User: The target is the activation domain protein of vitamin B12 dependent methionine synthase from Peptoniphilaceae: MMDFPAIHYMPDIPFEDFRRREIYRYLRLEGSEPDEETKADVEQNLRRLMETARIAKTAELRPVRREGNILHFGSFQTESRVLAENLKTSEYVVLFAITLGAAVDRLINKLTVLSKTDAFMTDACATEMLESYANDYCREIKEAAAPYDLTTHPRFSTGFADFGLEHQWPLIRTLKADKKIHIALTDGNMLIPTKTITAIMGLDKRR

The starting design is a 73-residue minibinder: GKEEVKKIAEYIEREFGVDLRKLTKQEIREIADYVFRNSDEIYELFEEYAKDIGTFEEALDQLADDIIEYLKQ

Predicted structure:
């Protein structure tokens, strides 16, 4: 089996690289230039968020086998029409989970009592932070895969299309993410900590 | 316009690895939104497509319809 140590590294993202465009979009400010006070508030909340977040990730490389819409990743299997289409030419997947950590949930909860505006801004910043870490991780995998003549698909997160949230617990269990990075699910299949992503990324042999 | 729709649809099928003809309107809409969050090049193309349509959500809905129509041809 291919040795692929890159799946275990976490990118380092400087403050300047977080995408303000996306934060503003989450705040429903697209199509207009935010005023200077709003921009300064976002910067302050993002900086505090960076001091609070404890980024953690776990990942595994698995071969993929398909039976129609049923996908097998070793001991983990799932059924999804759209994911099966996404993975139809893939030989491997990276299964992964990334979290900003429980302290972010506590910060947002505290801010919800103290300042709903700061809570909303911090939530938007955290969503962008999580997405940026996931994007950079996937980009590093793509770059590391190229010498092996492998290409990648965009990640496929739980909750996307017909790959429903019910698939989160099996994926978390497979990754041992509850033990390794301290994530869990509520009875309603909501992630705890809330700023957490679970996903599958296909690797295809270049042809 | 039609050129942006074609380019966006082709990008999605190539990069995401799906046949858009096999997807529902809602699935196409979700995939397009996801791709735009993860590709600056395609996001810029979508902005050009959307410049006269209204909100992001309205433009995304229209794009899904336009992709479906494009795929019929």
């Amino acid at each position: 089996m291919m040795d692929f140590p890159a799946i275990h590294y976490m990118p380092d993202i400087p403050f300047e690289d977080f995408r303000r465009r996306e934060i503003y979009r989450y705040l429903r400010l697209e199509g207009s230039e935010p005023d200077e006070e709003t921009k300064a508030d976002v910067e302050q909340n993002l900086r505090r968020l960076m001091e609070t977040a404890r980024i953690a990730k776990t990942a595994e490389l698995r071969p993929v086998r398909r039976e129609g819409n049923i996908l097998h990743f070793g001991s983990f299997q799932t059924e999804s029409r759209v994911l099966a289409e996404n993975l139809k030419t893939s030989e491997y997947v990276v299964l992964f989970a990334i979290t900003l950590g429980a302290a972010v949930d506590r910060l947002i909860n505290k801010l919800t009592v103290l300042s709903k505006t700061d809570a909303f801004m911090t939530d938007a910043c955290a969503t962008e932070m999580l997405e940026s870490y996931a994007n950079d991780y996937c980009r590093e995998i793509k770059e590391a895969a190229a010498p092996y003549d492998l290409t990648t698909h965009p990640r496929f997160s739980t909750g996307f299309a017909d790959f429903g949230l019910e698939h989160q617990w099996p994926l978390i269990r497979t990754l041992k993410a509850d033990k390794k990075i301290h994530i869990a699910l509520t009875d309603g299949n909501m992630l705890i900590p809330t700023k957490t992503i679970t996903a599958i990324m296909g690797l295809d042999k270049r042809r | 316009g039609k050129e942006e729709v074609k380019k966006i649809a082709e990008y999605i099928e190539r990069e995401f690895g799906v046949d858009l003809r096999k997807l529902t309107k809602q699935e196409i809409r979700e995939i397009a939104d996801y791709v735009f969050r993860n590709s600056d090049e395609i996001y810029e193309l979508f902005e050009e497509y959307a410049k006269d349509i209204g909100t992001f959500e309205e433009a995304l809905d229209q794009l899904a319809d336009d992709i479906i129509e494009y795929l019929k041809q």

How does it sit?

Reply: Binder Phe16, Ile31 and Tyr34 gather around target Phe160. The binder's first loop runs along target Val82, Glu85 and Asn86, while its later helices meet target Arg21 and Arg25. All structures and binding effects here are computed, not measured.

User: Binder Phe56, in helix 4, rests against target Arg25. True or false: the Phe56Tyr mutant binds less tightly than the start.

Reply: False; predicted binding is roughly equal. Tyr56 hydrogen-bonds to target Arg25, but binder Tyr34 loses its bond to the target's Arg155 backbone, perhaps an even trade. The start remains the baseline.

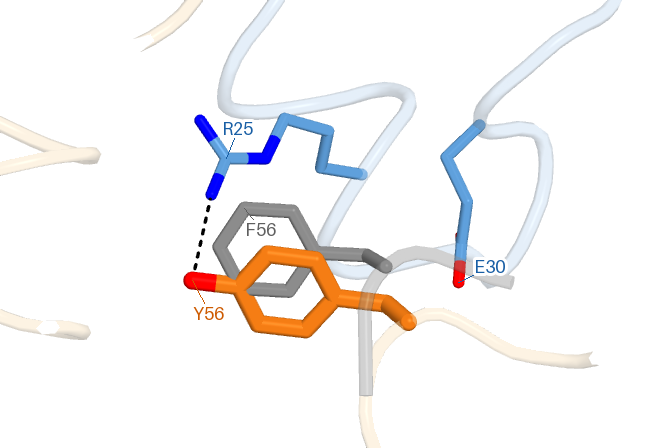
Phe56Tyr near target Arg25 and Glu30, with the old side chain gray, the new orange and target residues blue. Throughout, dashed lines are the polar contacts of just the one model drawn; only those that persist from model to model count as bonds in the text.

User: In helix 2, binder Glu27 forms a salt bridge with target Arg81, and binder Arg37 hydrogen-bonds to target Arg19 and Tyr26. Which way does binding move with Glu27Gln plus Arg37Trp?

Reply: Downward, in the prediction, and no reliable pose emerges. Those polar contacts may matter, though neither edit can be singled out.

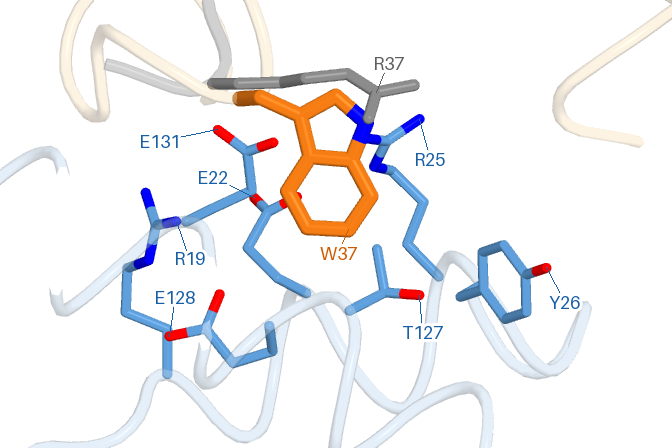
Arg37Trp near target Arg19, Glu22, Arg25 and Tyr26.

User: Binder Gly17, in the loop, grazes target Glu85 and Asn86. Is the binder worse with Gly17Asp plus Glu27Trp, which replaces target Arg81's partner?

Reply: Yes, it is predicted to bind far worse, with no trustworthy placement. Losing the salt bridge or glycine's flexibility could be responsible.

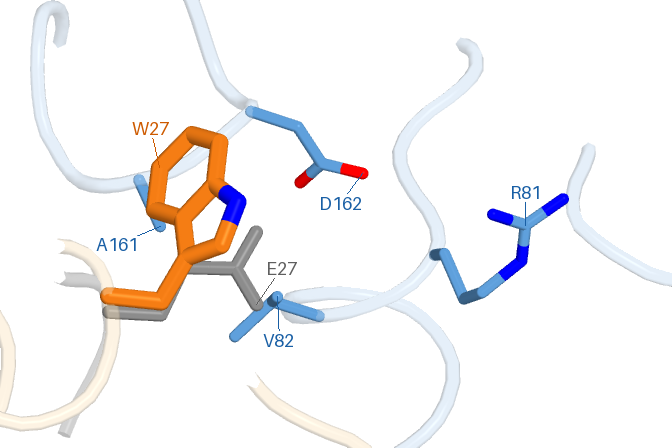
Glu27Trp near target Arg81, Val82, Ala161 and Asp162.

User: Binder Tyr34, in helix 2, lies against target Pro154, Arg155 and Phe160 and bonds to that arginine's backbone. After Tyr34Phe, how well does it bind?

Reply: Probably better, by the prediction, and this becomes the baseline. Phe34 keeps the packing without the hydrogen bond, suggesting the hydroxyl does not repay the cost of burying it.

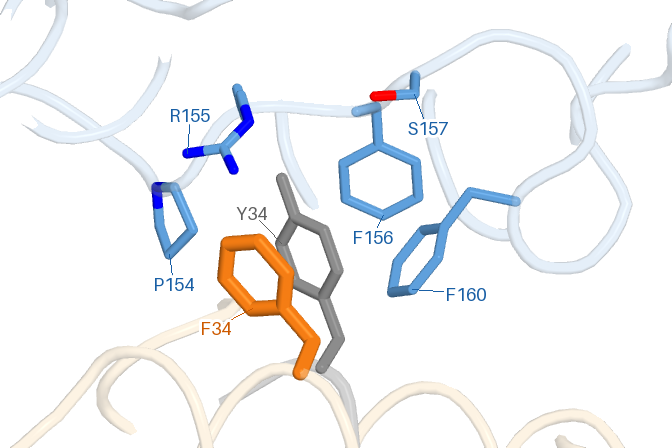
Tyr34Phe near target Pro154, Arg155 and Phe160.

User: Binder Phe16, in helix 1, nestles against target Pro154, Phe156 and Phe160. True or false: Phe16Trp plus Phe56Val, which removes a ring beside target Arg25, loosens binding.

Reply: False; modelled binding tightens, and both edits carry forward. Trp16 keeps the same partners, while Val56 touches target Glu30. The larger ring may fill the hydrophobic patch better, but either edit could contribute.

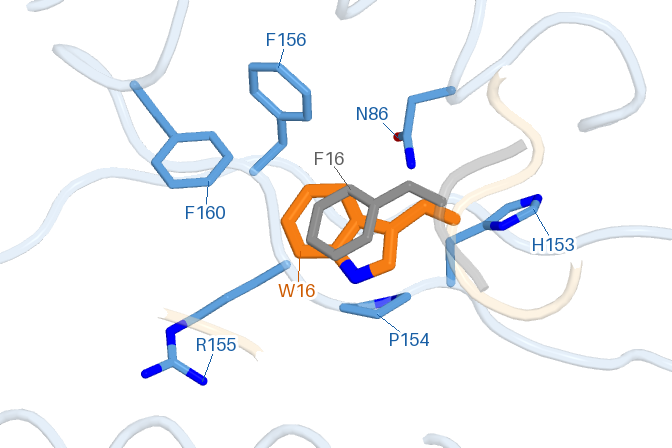
Phe16Trp near target Pro154, Phe156 and Phe160.

User: Binder Phe34 sits on that patch, and binder Leu60, in helix 4, skims target Arg25. Where does binding go with Phe34Tyr plus Leu60Phe?

Reply: Sharply downward, as computed. Tyr34 hydrogen-bonds to target Arg155 and Ser157 but leaves Pro154, and binder Phe60 finds no lasting contact. This fits a preference for phenylalanine at 34, although Leu60Phe may share the blame.

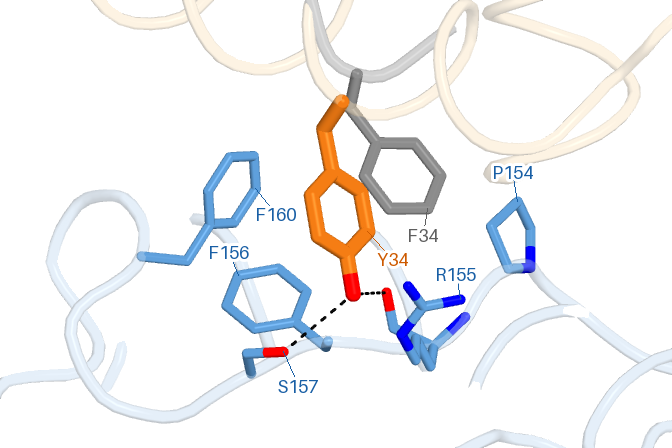
Phe34Tyr near target Pro154, Arg155, Ser157 and Phe160.

User: Binder Asp40, in helix 3, has no stable target contact in the baseline. Is Asp40Glu a worse binder?

Reply: No, predicted binding is about the same, so the baseline stays. Glu40 reaches target Arg21, but water may compete with that salt bridge.

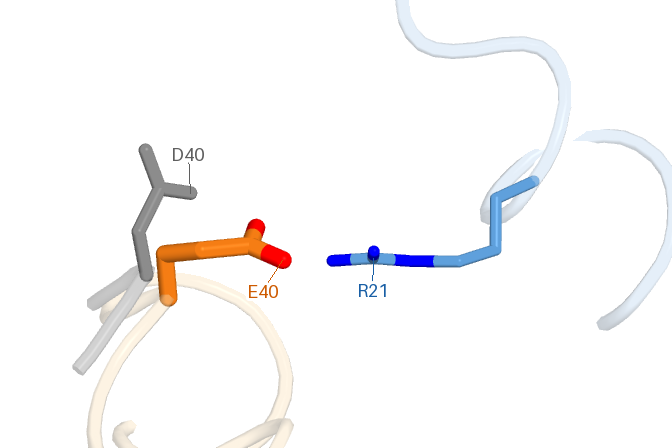
Asp40Glu near target Arg21.

User: Binder Glu15, in helix 1, bonds through its backbone to target His153. How well does Glu15Tyr bind?

Reply: Less well, the prediction suggests. Tyr15 leans on target Pro154, and the backbone bond passes to binder Trp16. These contacts do not explain the decline.

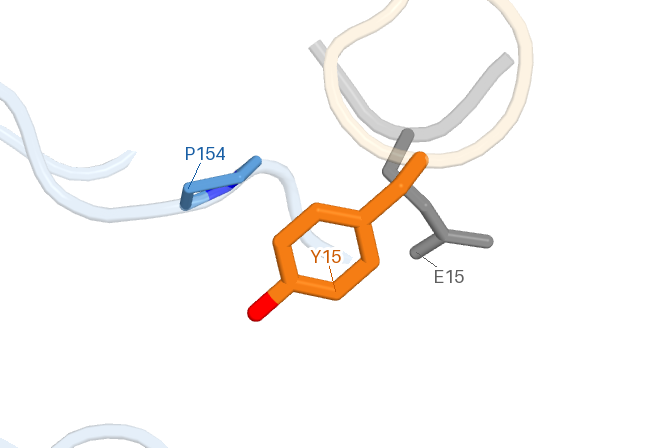
Glu15Tyr near target Pro154.

User: Binder Asp33, in helix 2, forms a salt bridge with target Arg25. True or false: Asp33Glu weakens binding.

Reply: False; computed binding is about level, leaving the baseline unchanged. The bridge disappears, but binder Phe36 settles against target Arg25, possibly compensating.

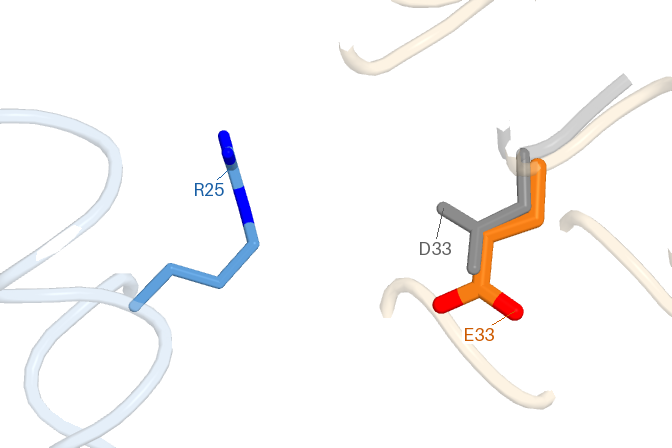
Asp33Glu near target Arg25.

User: Binder Leu23, in the loop, covers target Val82, while binder Phe34 meets target Pro154, Arg155 and Phe160. Which direction does binding take with Leu23Lys plus Phe34Trp?

Reply: Downward, as modelled, and the pose shifts. Lys23 holds no steady contact, while Trp34 lies along target Ser157 through Phe160. Lost hydrophobic contact, excess bulk or both may be responsible.

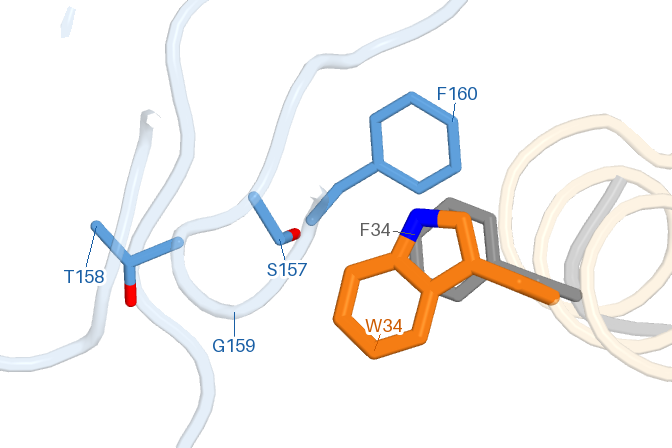
Phe34Trp near target Ser157 through Phe160, with the old binder laid onto the new pose.

User: Binder Tyr43, in helix 3, rests on target Arg21, and binder Val56 on target Glu30. Is the binder worse after Tyr43Asp plus Val56Arg?

Reply: Yes, it is expected to bind worse. Asp43 pairs with target Arg21, but Arg56 brings positive charge against target Arg25, and binder Asp33 and Arg37 lose their salt bridges. Repulsion is one plausible cause.

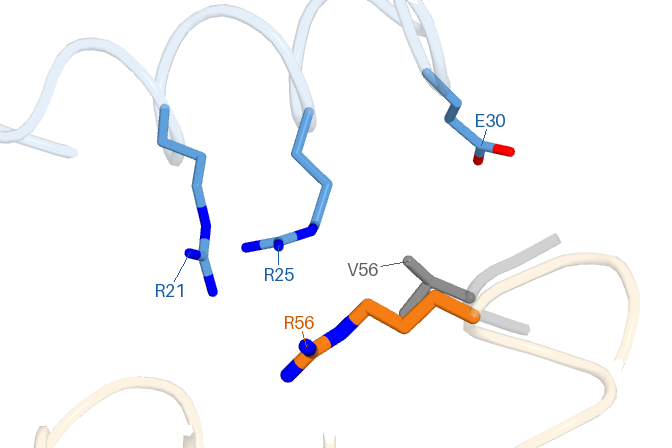
Val56Arg near target Arg21, Arg25 and Glu30.

User: Binder Val35, in helix 2, makes no consistent target contact. After Val35Glu, how is binding?

Reply: Probably better, according to the prediction, making this the baseline. Glu35 only brushes target Pro154, and binder Phe36 gains contact with target Arg25. Negative charge may suit this arginine-rich surface, but the contacts give no clear explanation.

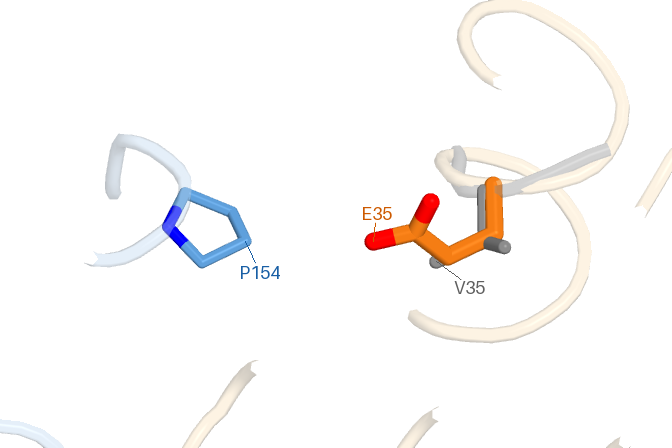
Val35Glu near target Pro154.

User: Binder Phe36, in helix 2, now lies against target Arg25. True or false: Phe36Gln binds less tightly.

Reply: False; predicted affinity is similar, and the baseline holds. Gln36 hydrogen-bonds to target Arg21, perhaps offsetting the lost packing.

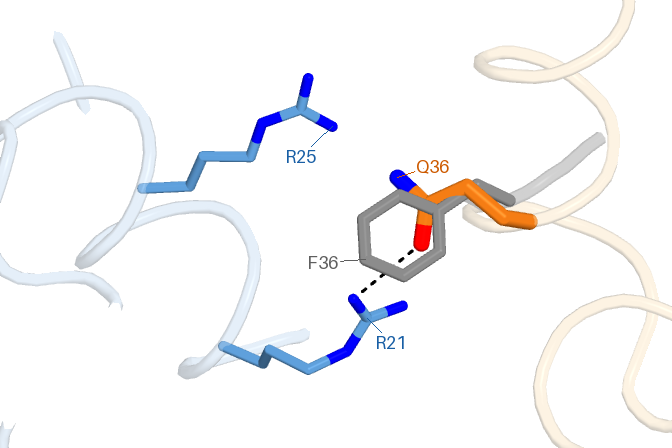
Phe36Gln near target Arg21 and Arg25.

User: Binder Val18, in the loop, touches target Glu85 and Asn86. Which way does binding move with Val18Ile plus Phe36His, beside target Arg25?

Reply: Upward, as computed, and both edits join the baseline. Ile18 keeps the same neighbours, and His36 hydrogen-bonds to target Arg25. Fuller packing or the new bond could help; their effects cannot be separated.

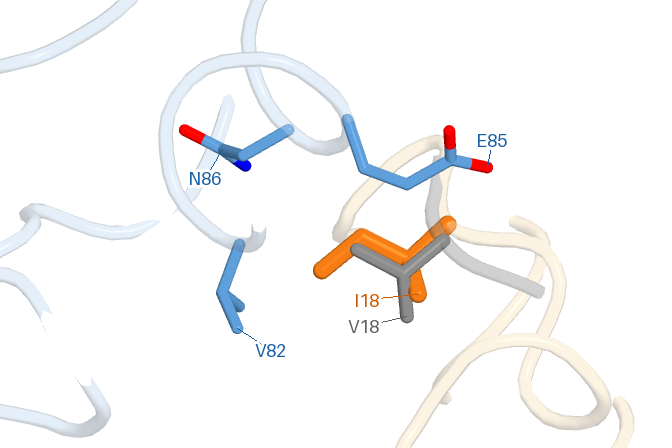
Val18Ile near target Val82, Glu85 and Asn86.

User: Binder Val56 now rests against target Arg25. Is Val56Glu a worse binder?

Reply: No, modelled binding is much the same, so valine stays. Glu56 forms a salt bridge with target Arg25 while binder Glu57 loses its own, apparently just an exchange of partners.

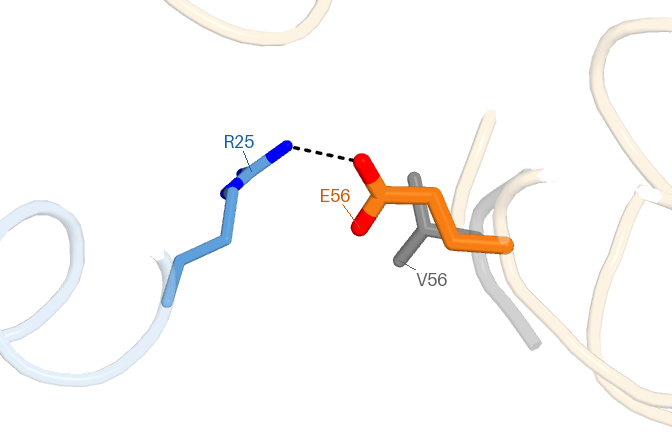
Val56Glu near target Arg25.

User: Binder Leu23 still covers target Val82. How well does the mutant with Leu23Lys alone bind?

Reply: Far less well, by the prediction, with no dependable pose. That valine probably needs a nonpolar partner, which a charged lysine supplies poorly.

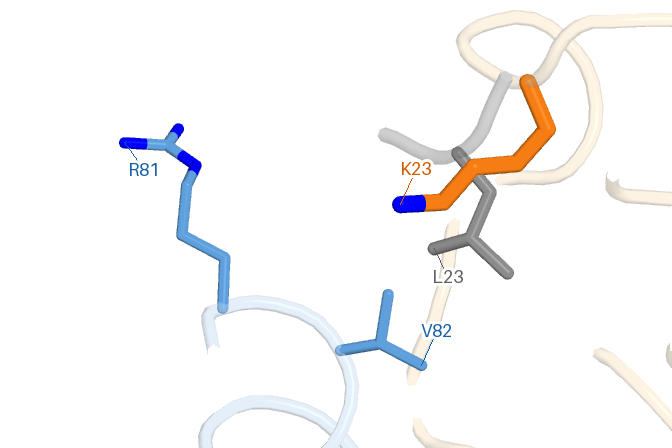
Leu23Lys near target Arg81 and Val82.

User: Binder Ile31, in helix 2, contacts target Phe160. True or false: Ile31Phe loosens binding.

Reply: False; predicted binding is roughly equal, and isoleucine stays. Phe31 also reaches target Val82 and Phe156, but binder Glu27 loses touch with that valine, possibly cancelling any gain.

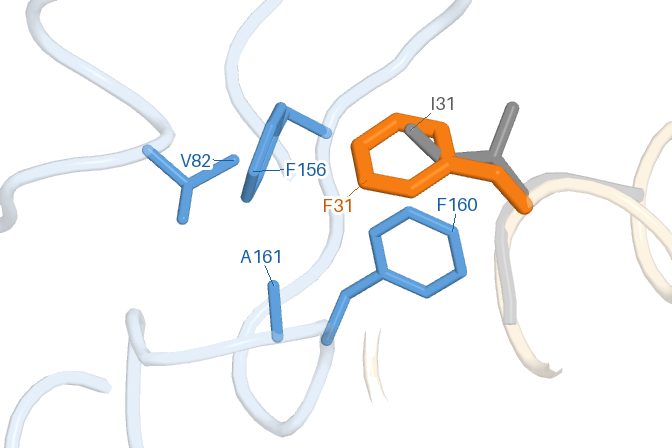
Ile31Phe near target Val82, Phe156 and Phe160.

User: Which design ranks highest overall?

Reply: The one carrying Phe16Trp, Val18Ile, Tyr34Phe, Val35Glu, Phe36His and Phe56Val: GKEEVKKIAEYIEREWGIDLRKLTKQEIREIADFEHRNSDEIYELFEEYAKDIGTVEEALDQLADDIIEYLKQ

It is predicted to bind far better than the start, with a confidently modelled interface.

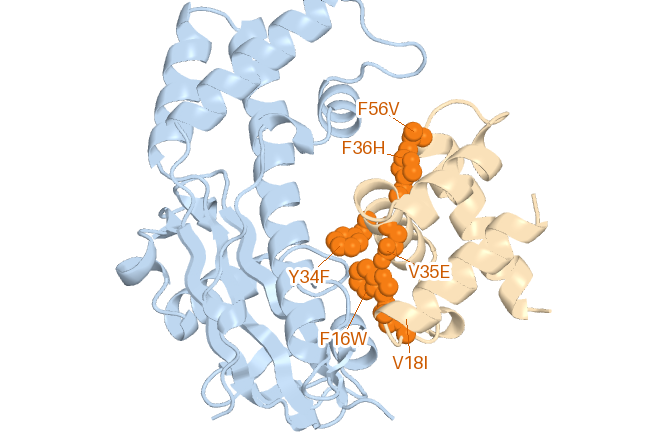
The final complex, with the target pale blue, the binder pale orange and side chains that differ from the start as orange spheres.

User: What does this target want from a binder?

Reply: The predictions favor a hydrophobic centre, with binder Trp16, Ile31 and Phe34 on the patch formed by target Pro154, Phe156 and Phe160. Position 34 prefers phenylalanine to tyrosine, while 31 also accepts a ring. Alongside, binder Leu23 covers target Val82, and binder Ile18 lies against target Glu85 and Asn86.

Around that centre, the favored designs keep binder Glu27 paired with target Arg81, keep binder Arg37 against target Glu22 and Tyr26, and carry glutamate at 35. Binder positions 36 and 56 accept several side chains, and new salt bridges to target Arg21 or Arg25 bring no clear predicted gain.

The predictions argue most directly against lysine at binder position 23 and tyrosine at 15 or 34. Paired edits also suggest, less certainly, avoiding tryptophan at 34, arginine at 56 and replacement of binder Glu27 or Arg37.